The starting design was an 83-residue minibinder set against an ester cyclase from Streptomyces albus. All structures and binding outcomes described here were computed, and none came from an assay.

Target: MNDRRFSDLDESVQDELTYNDKVLTRQEYADMIAADIKAVPDLRFDAHLLLTDDDIVACRLWFDCTPTGTLFGQTPTGRRISFGEHVFYRFRAGRIAQVWSLIDRDAVATQLTG

Starting binder: EDEFVFELDEDTDLEDVEDELEEDPDGISFSFTYDDDDGVATFSISPDGGSDDGYALYLFLLFLAFIKNIAEWLNRRRRKRRQ

A model of the two together, with the target as the first chain:
Amino acid sequence: MNDRRFSDLDESVQDELTYNDKVLTRQEYADMIAADIKAVPDLRFDAHLLLTDDDIVACRLWFDCTPTGTLFGQTPTGRRISFGEHVFYRFRAGRIAQVWSLIDRDAVATQLTG
Amino acid sequence: EDEFVFELDEDTDLEDVEDELEEDPDGISFSFTYDDDDGVATFSISPDGGSDDGYALYLFLLFLAFIKNIAEWLNRRRRKRRQ
């Protein structure tokens, strides 16, 4: 029986993980993500590319949103923006153990200041 | 305290996955595509009719669960093709 119920973050993320080579607790990772996405009430997750090899997932995410709070140090302008993220996840025992994330912060800054 | 349950197995048809994802009544839309020739998956998770800051953490949790399940599904398909 394949019972994959997703009730909270401890089913998806190790109690400690690395994020861009820095050790975080699960809660620190959740807090970081929550702070970022709170700025973007119309957030959606569009994975334009998802590839796997064993315990690694590589993903190209695309965001098309209108921020209402500070995002990556940029003040909201009411303007709709779009930007990409390339992220690698490594799983251990079915939970995320490592994350390497690169967000196109220059695209965000250009669209919110220019 | 609501939980979303999303399951893929080795025998799940792509069309069935898309139908199940589109039936979510909680105001969250899913879509999923898989190109068997390329071995590439795409997906989208979004709120249906508007933005609401109450969904942000749920969307992220669903995203994590979704990539895990899709990754396991893709790895199983690759193992079956090799054998």

The binder's second strand paired with a target strand, its F43 and I45 making backbone hydrogen bonds to target A47 and F45. Its second helix laid F60, F63, L64 and I67 across a hydrophobic surface that included target F45 and Y89. Farther along, binder N75 and R78 made polar contacts with the target's T52 to D54 stretch.

The first variant combined L8→H with L61→E, and predicted affinity stayed about level. Position 8 had no steady target contact in either form. L61 had rested against target D8 and L9, whereas the glutamate hydrogen-bonded to target S7, S12 and the E11 backbone. Repulsion from nearby target D10 may have offset those bonds. The start remained the running best.

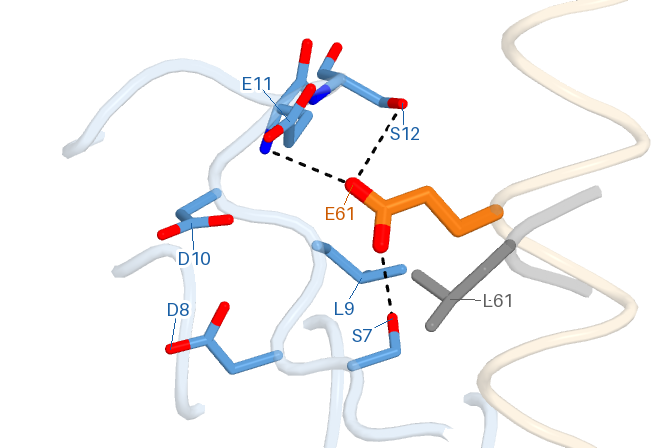
L61→E beside target S7 through S12, with the old side chain gray, the new one orange and target residues blue. In every panel, a dashed line is a polar contact in that particular model; the text counts only contacts that most of the models share.

With E72→D and N75→Q, the binder was about as likely to bind, by the model, and neither was kept. Position 72 stayed out of contact, while Q75 preserved the asparagine's hydrogen bonds to target T52 and D54. Binder K68 lost its hydrogen bond to target G94, and binder R78 its salt bridge to target D53.

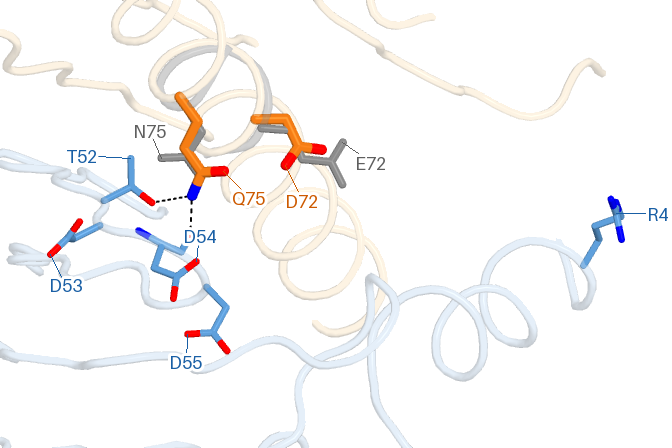
N75→Q and E72→D with target R4 and T52 through D55.

E7→K with L8→Y also left predicted affinity essentially unchanged and was set aside. Neither loop position engaged the target before or after, which probably explains why even a charge reversal went unnoticed.

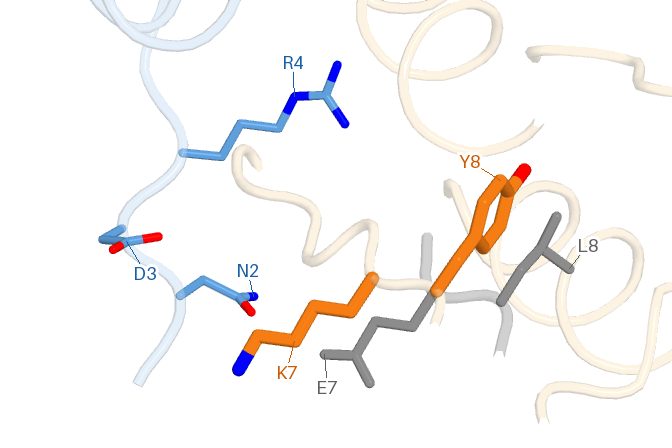
E7→K and L8→Y with target N2, D3 and R4.

Pairing L8→I with E72→D made no real difference to predicted affinity, so the start stood. Neither residue held a steady target contact. Elsewhere, binder I67 picked up target F91, while binder K68 lost its hydrogen bond to target G94.

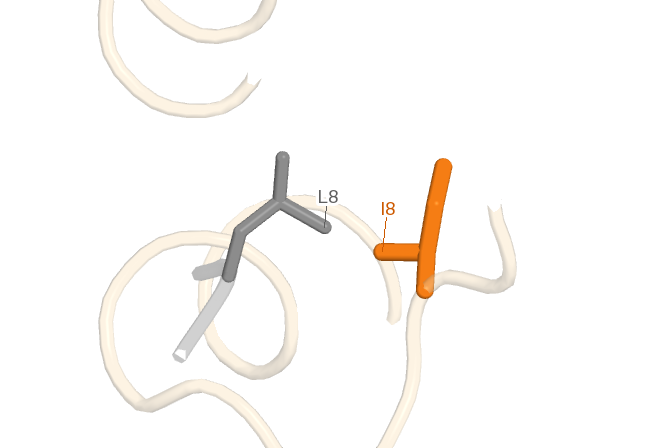
L8→I, with the old binder laid onto the new pose and no target residue near enough to draw.

F43→Y with A56→V made binding less likely, by the model, and was dropped. F43 had lain against target A47, and A56 against target I37. The variant could not be placed reliably, leaving the cause open. A hydroxyl in a nonpolar site or a β-branched residue in a helix could each have been costly.

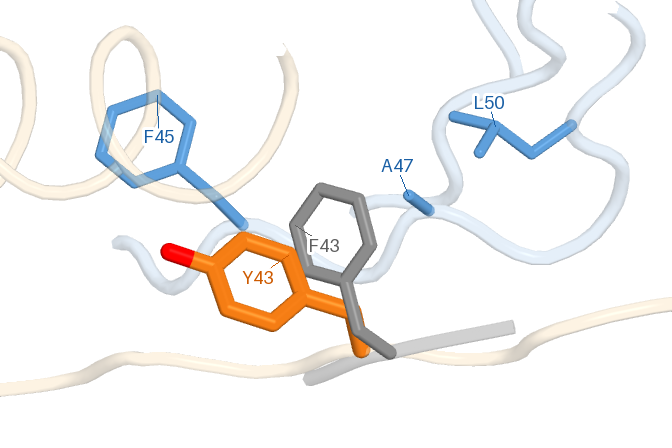
F43→Y with target F45, A47 and L50.

Predicted affinity held steady under F6→L, which was not retained. Neither side chain at this binder loop position made lasting contact with the target.

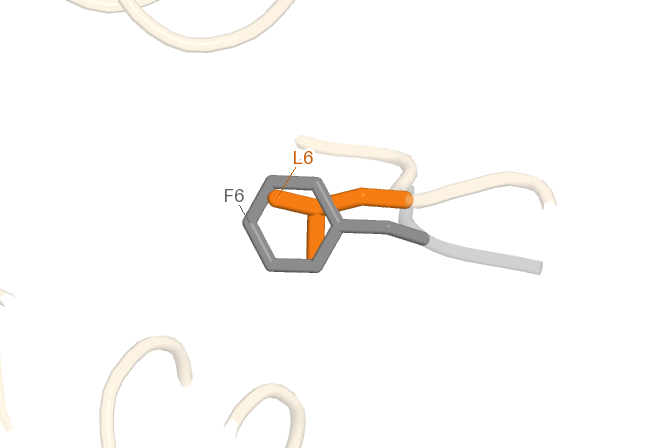
F6→L, with no target residue close enough to show.

D53→E with A56→R increased predicted affinity and became the running best. Where the alanine had touched only target I37, the arginine lay along target I37, V40, P41 and L43 and hydrogen-bonded to the backbone of I37, K38 and V40. Carbonyls exposed at the end of a helix are natural partners for arginine. However, binder E53 also gained a contact, with target K38, so the credit could not be assigned to either alone.

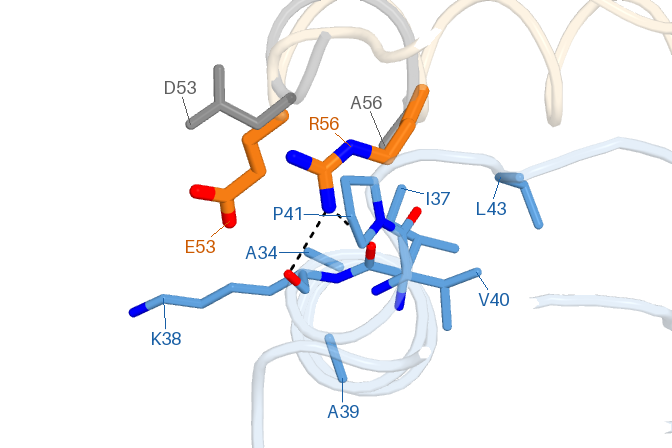
A56→R and D53→E with target I37 through P41 and L43.

The variant carrying V40→E and F63→H was far less likely to bind, by the model, and was discarded. V40 had sat against target L49, and F63 against target F45, L61 and Y89. No dependable arrangement emerged, but both mutations put polar groups where the partners had been hydrophobic, a plausible reason for the drop.

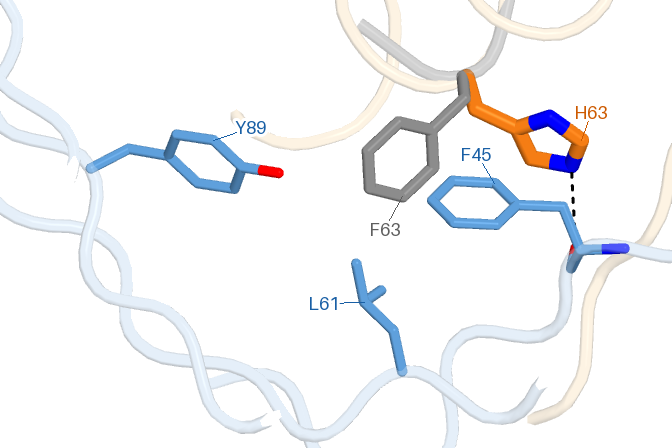
F63→H with target F45, L61 and Y89.

F63→M alone left predicted affinity about the same and was not adopted. Methionine still met target F45 and L61, though no longer Y89, suggesting that a sizeable nonpolar side chain could stand in for the ring.

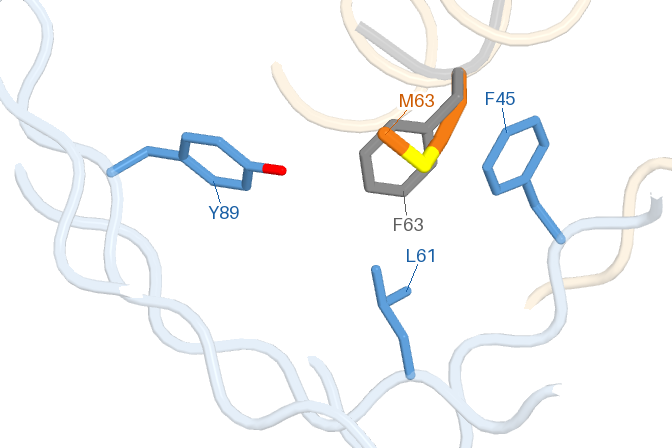
F63→M with target F45, L61 and Y89.

S51→G and L57→F together made binding more likely, by the model, and both were carried forward. Position 51 only grazed target P41 either way. L57 had just brushed target I37, but the phenylalanine settled against A30, I33 and I37 on a target helix. That fuller hydrophobic coverage seemed the likelier cause, although it was not tested separately.

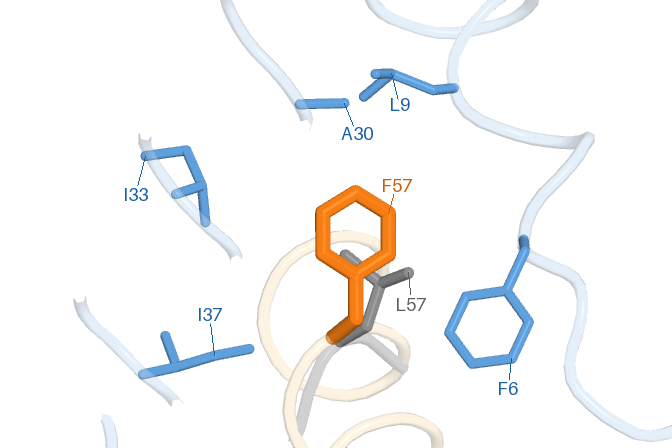
L57→F with target F6, L9, A30, I33 and I37.

Predicted affinity decreased sharply with Y58→S and F60→V, and the pair was rejected. Y58 had leaned on target R5, and F60 on target Y29, I33 and F45. The new complex was too uncertain to read, but replacing both rings with small side chains presumably left these surfaces poorly covered.

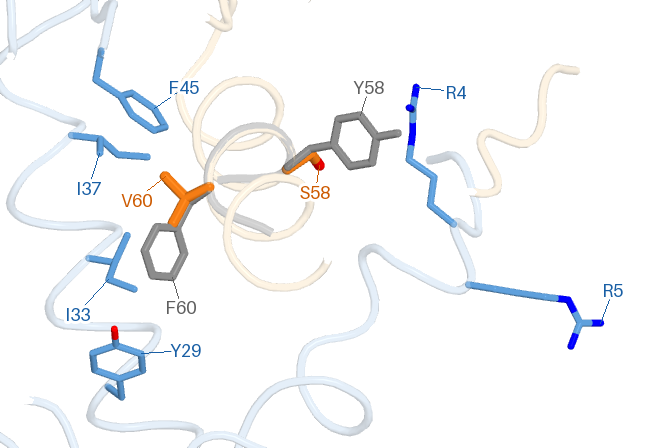
F60→V and Y58→S with target R5, Y29, I33 and F45.

F43→M with F57→I decreased predicted affinity and was not kept. M43 maintained the backbone pairing with target A47 but lost the ring's contact with target L50. I57 merely skimmed target I37, giving up A30 and I33, and binder R56 lost its hydrogen bond to target K38. Thinner packing at either mutated site could account for the result.

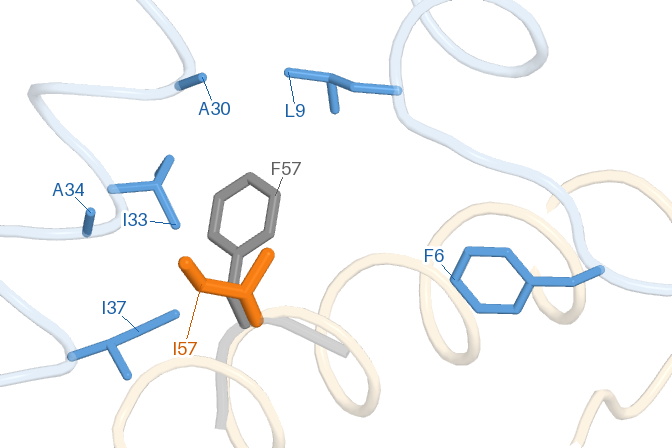
F57→I with target A30, I33, A34 and I37.

I45→V on its own made the design less likely to bind, by the model, so isoleucine stayed. The backbone hydrogen bond to target F45 survived, and the contacts did not explain the decrease.

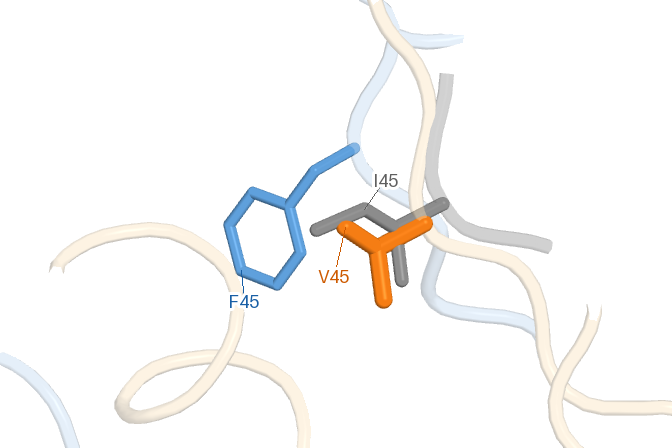
Binder I45→V with target F45.

The same shortening in the helix, I67→V, increased predicted affinity and gave a new running best. Isoleucine had contacted target L50, Y89 and F91, while valine sat against target V57 and Y89. The smaller side chain may have let the helix seat more comfortably.

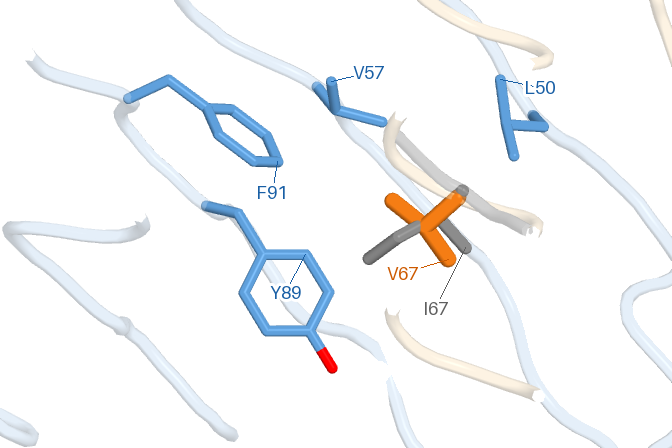
I67→V with target L50, V57, Y89 and F91.

A variant bearing E1→G, V40→I, G50→P and N75→Q was more likely to bind, by the model, and all four mutations entered the running best. Position 1 remained out of contact, and I40 kept target L49 while losing L51. P50 pressed against target P41, which glycine had hardly reached, and neighboring binder G51 gained a backbone hydrogen bond to it. Q75 retained the bond to target D54 and added one to T52. Proline may have steadied the loop, but no mutation's share was isolated.

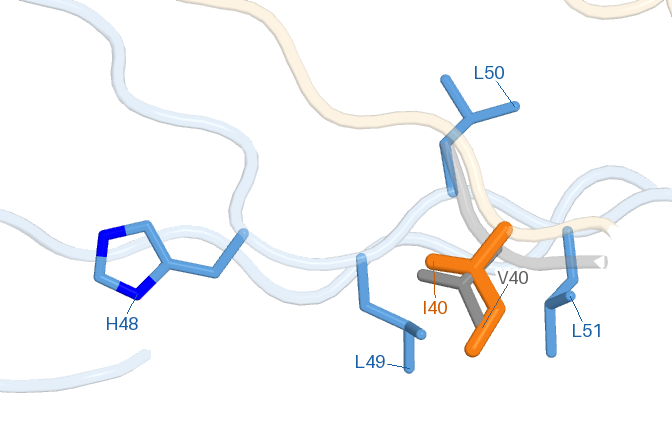
V40→I with target H48 through L51.

G54→D produced no appreciable change in predicted affinity and was left out. The aspartate formed a salt bridge with target R5 where glycine had made no steady contact. Such pairs often gain little in competition with water, as may have happened here.

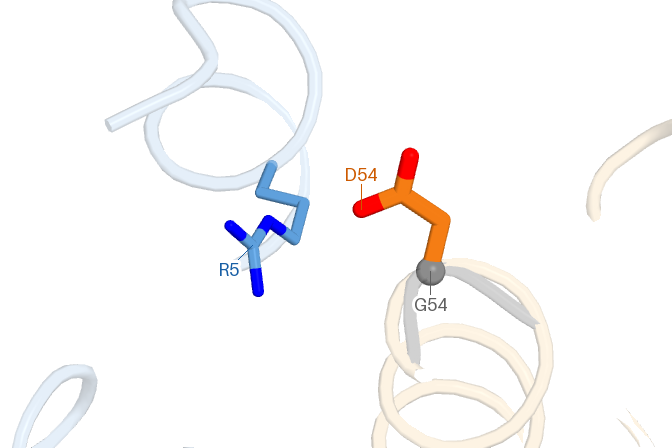
G54→D with target R5.

With E20→R and F60→K, predicted affinity decreased, and the running best stood. E20 had touched target F6 and hydrogen-bonded to its backbone, but the arginine did neither. K60 still reached target I33 and F45 but lost Y29, and it brought a charge to a hydrophobic site. Either change could have been responsible.

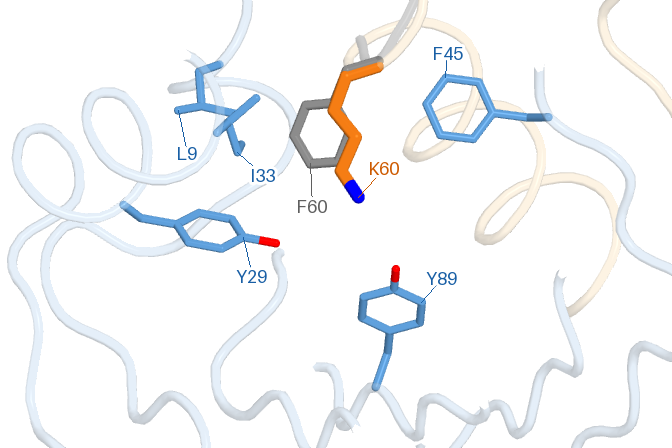
F60→K with target L9, Y29, I33, F45 and Y89.

T42→P with G54→D left the binder less likely to bind, by the model, and was not taken up. Position 42 still touched target H48, and the new aspartate met target M1. Since G54→D alone had been neutral, proline was the probable cause, perhaps by distorting the strand where binder A41 and F43 paired with the target.

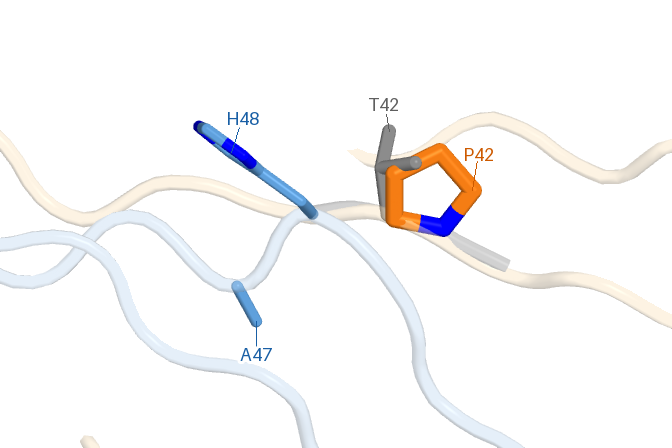
T42→P with target A47 and H48.

The overall best design carried E1→G, V40→I, G50→P, S51→G, D53→E, A56→R, L57→F, I67→V and N75→Q. Its predicted affinity was far higher than the start's, and its interface was modelled with confidence.

Final binder: GDEFVFELDEDTDLEDVEDELEEDPDGISFSFTYDDDDGIATFSISPDGPGDEGYRFYLFLLFLAFVKNIAEWLQRRRRKRRQ

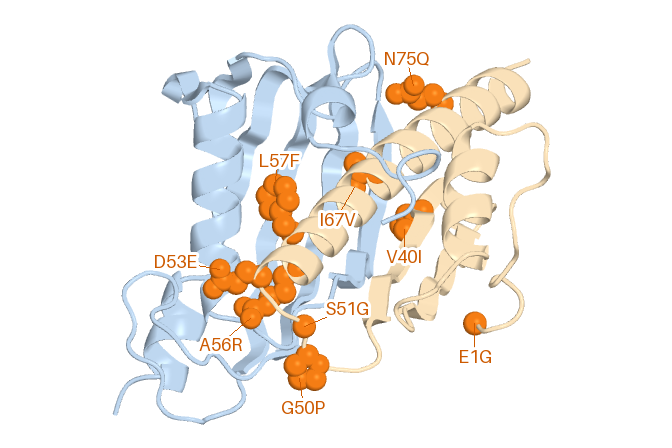
The whole final complex, with the target pale blue, the binder pale orange and side chains that differ from the start as orange spheres.

Against this target, the predictions favored a paired strand beside a helix with a hydrophobic face. On the binder's strand, that meant a nonpolar residue at 40, phenylalanine at 43 and isoleucine over valine at 45. On its helix, they favored aromatic rings at 57 and 60, phenylalanine or methionine at 63, and the smaller valine at 67. Around that core, the best model had R56 bonding to backbone carbonyls at a target helix end, P50 and G51 meeting target P41, and Q75 and R78 bonding to target T52 through D54. Several of these preferences rested on mutations made together.

The predictions disfavored variants that put polar or charged groups on the hydrophobic face, shrank its aromatic residues to small side chains, or placed proline in the middle of the paired strand. Changes at binder positions 6 to 8, or an added salt bridge from position 54, offered no predicted gain.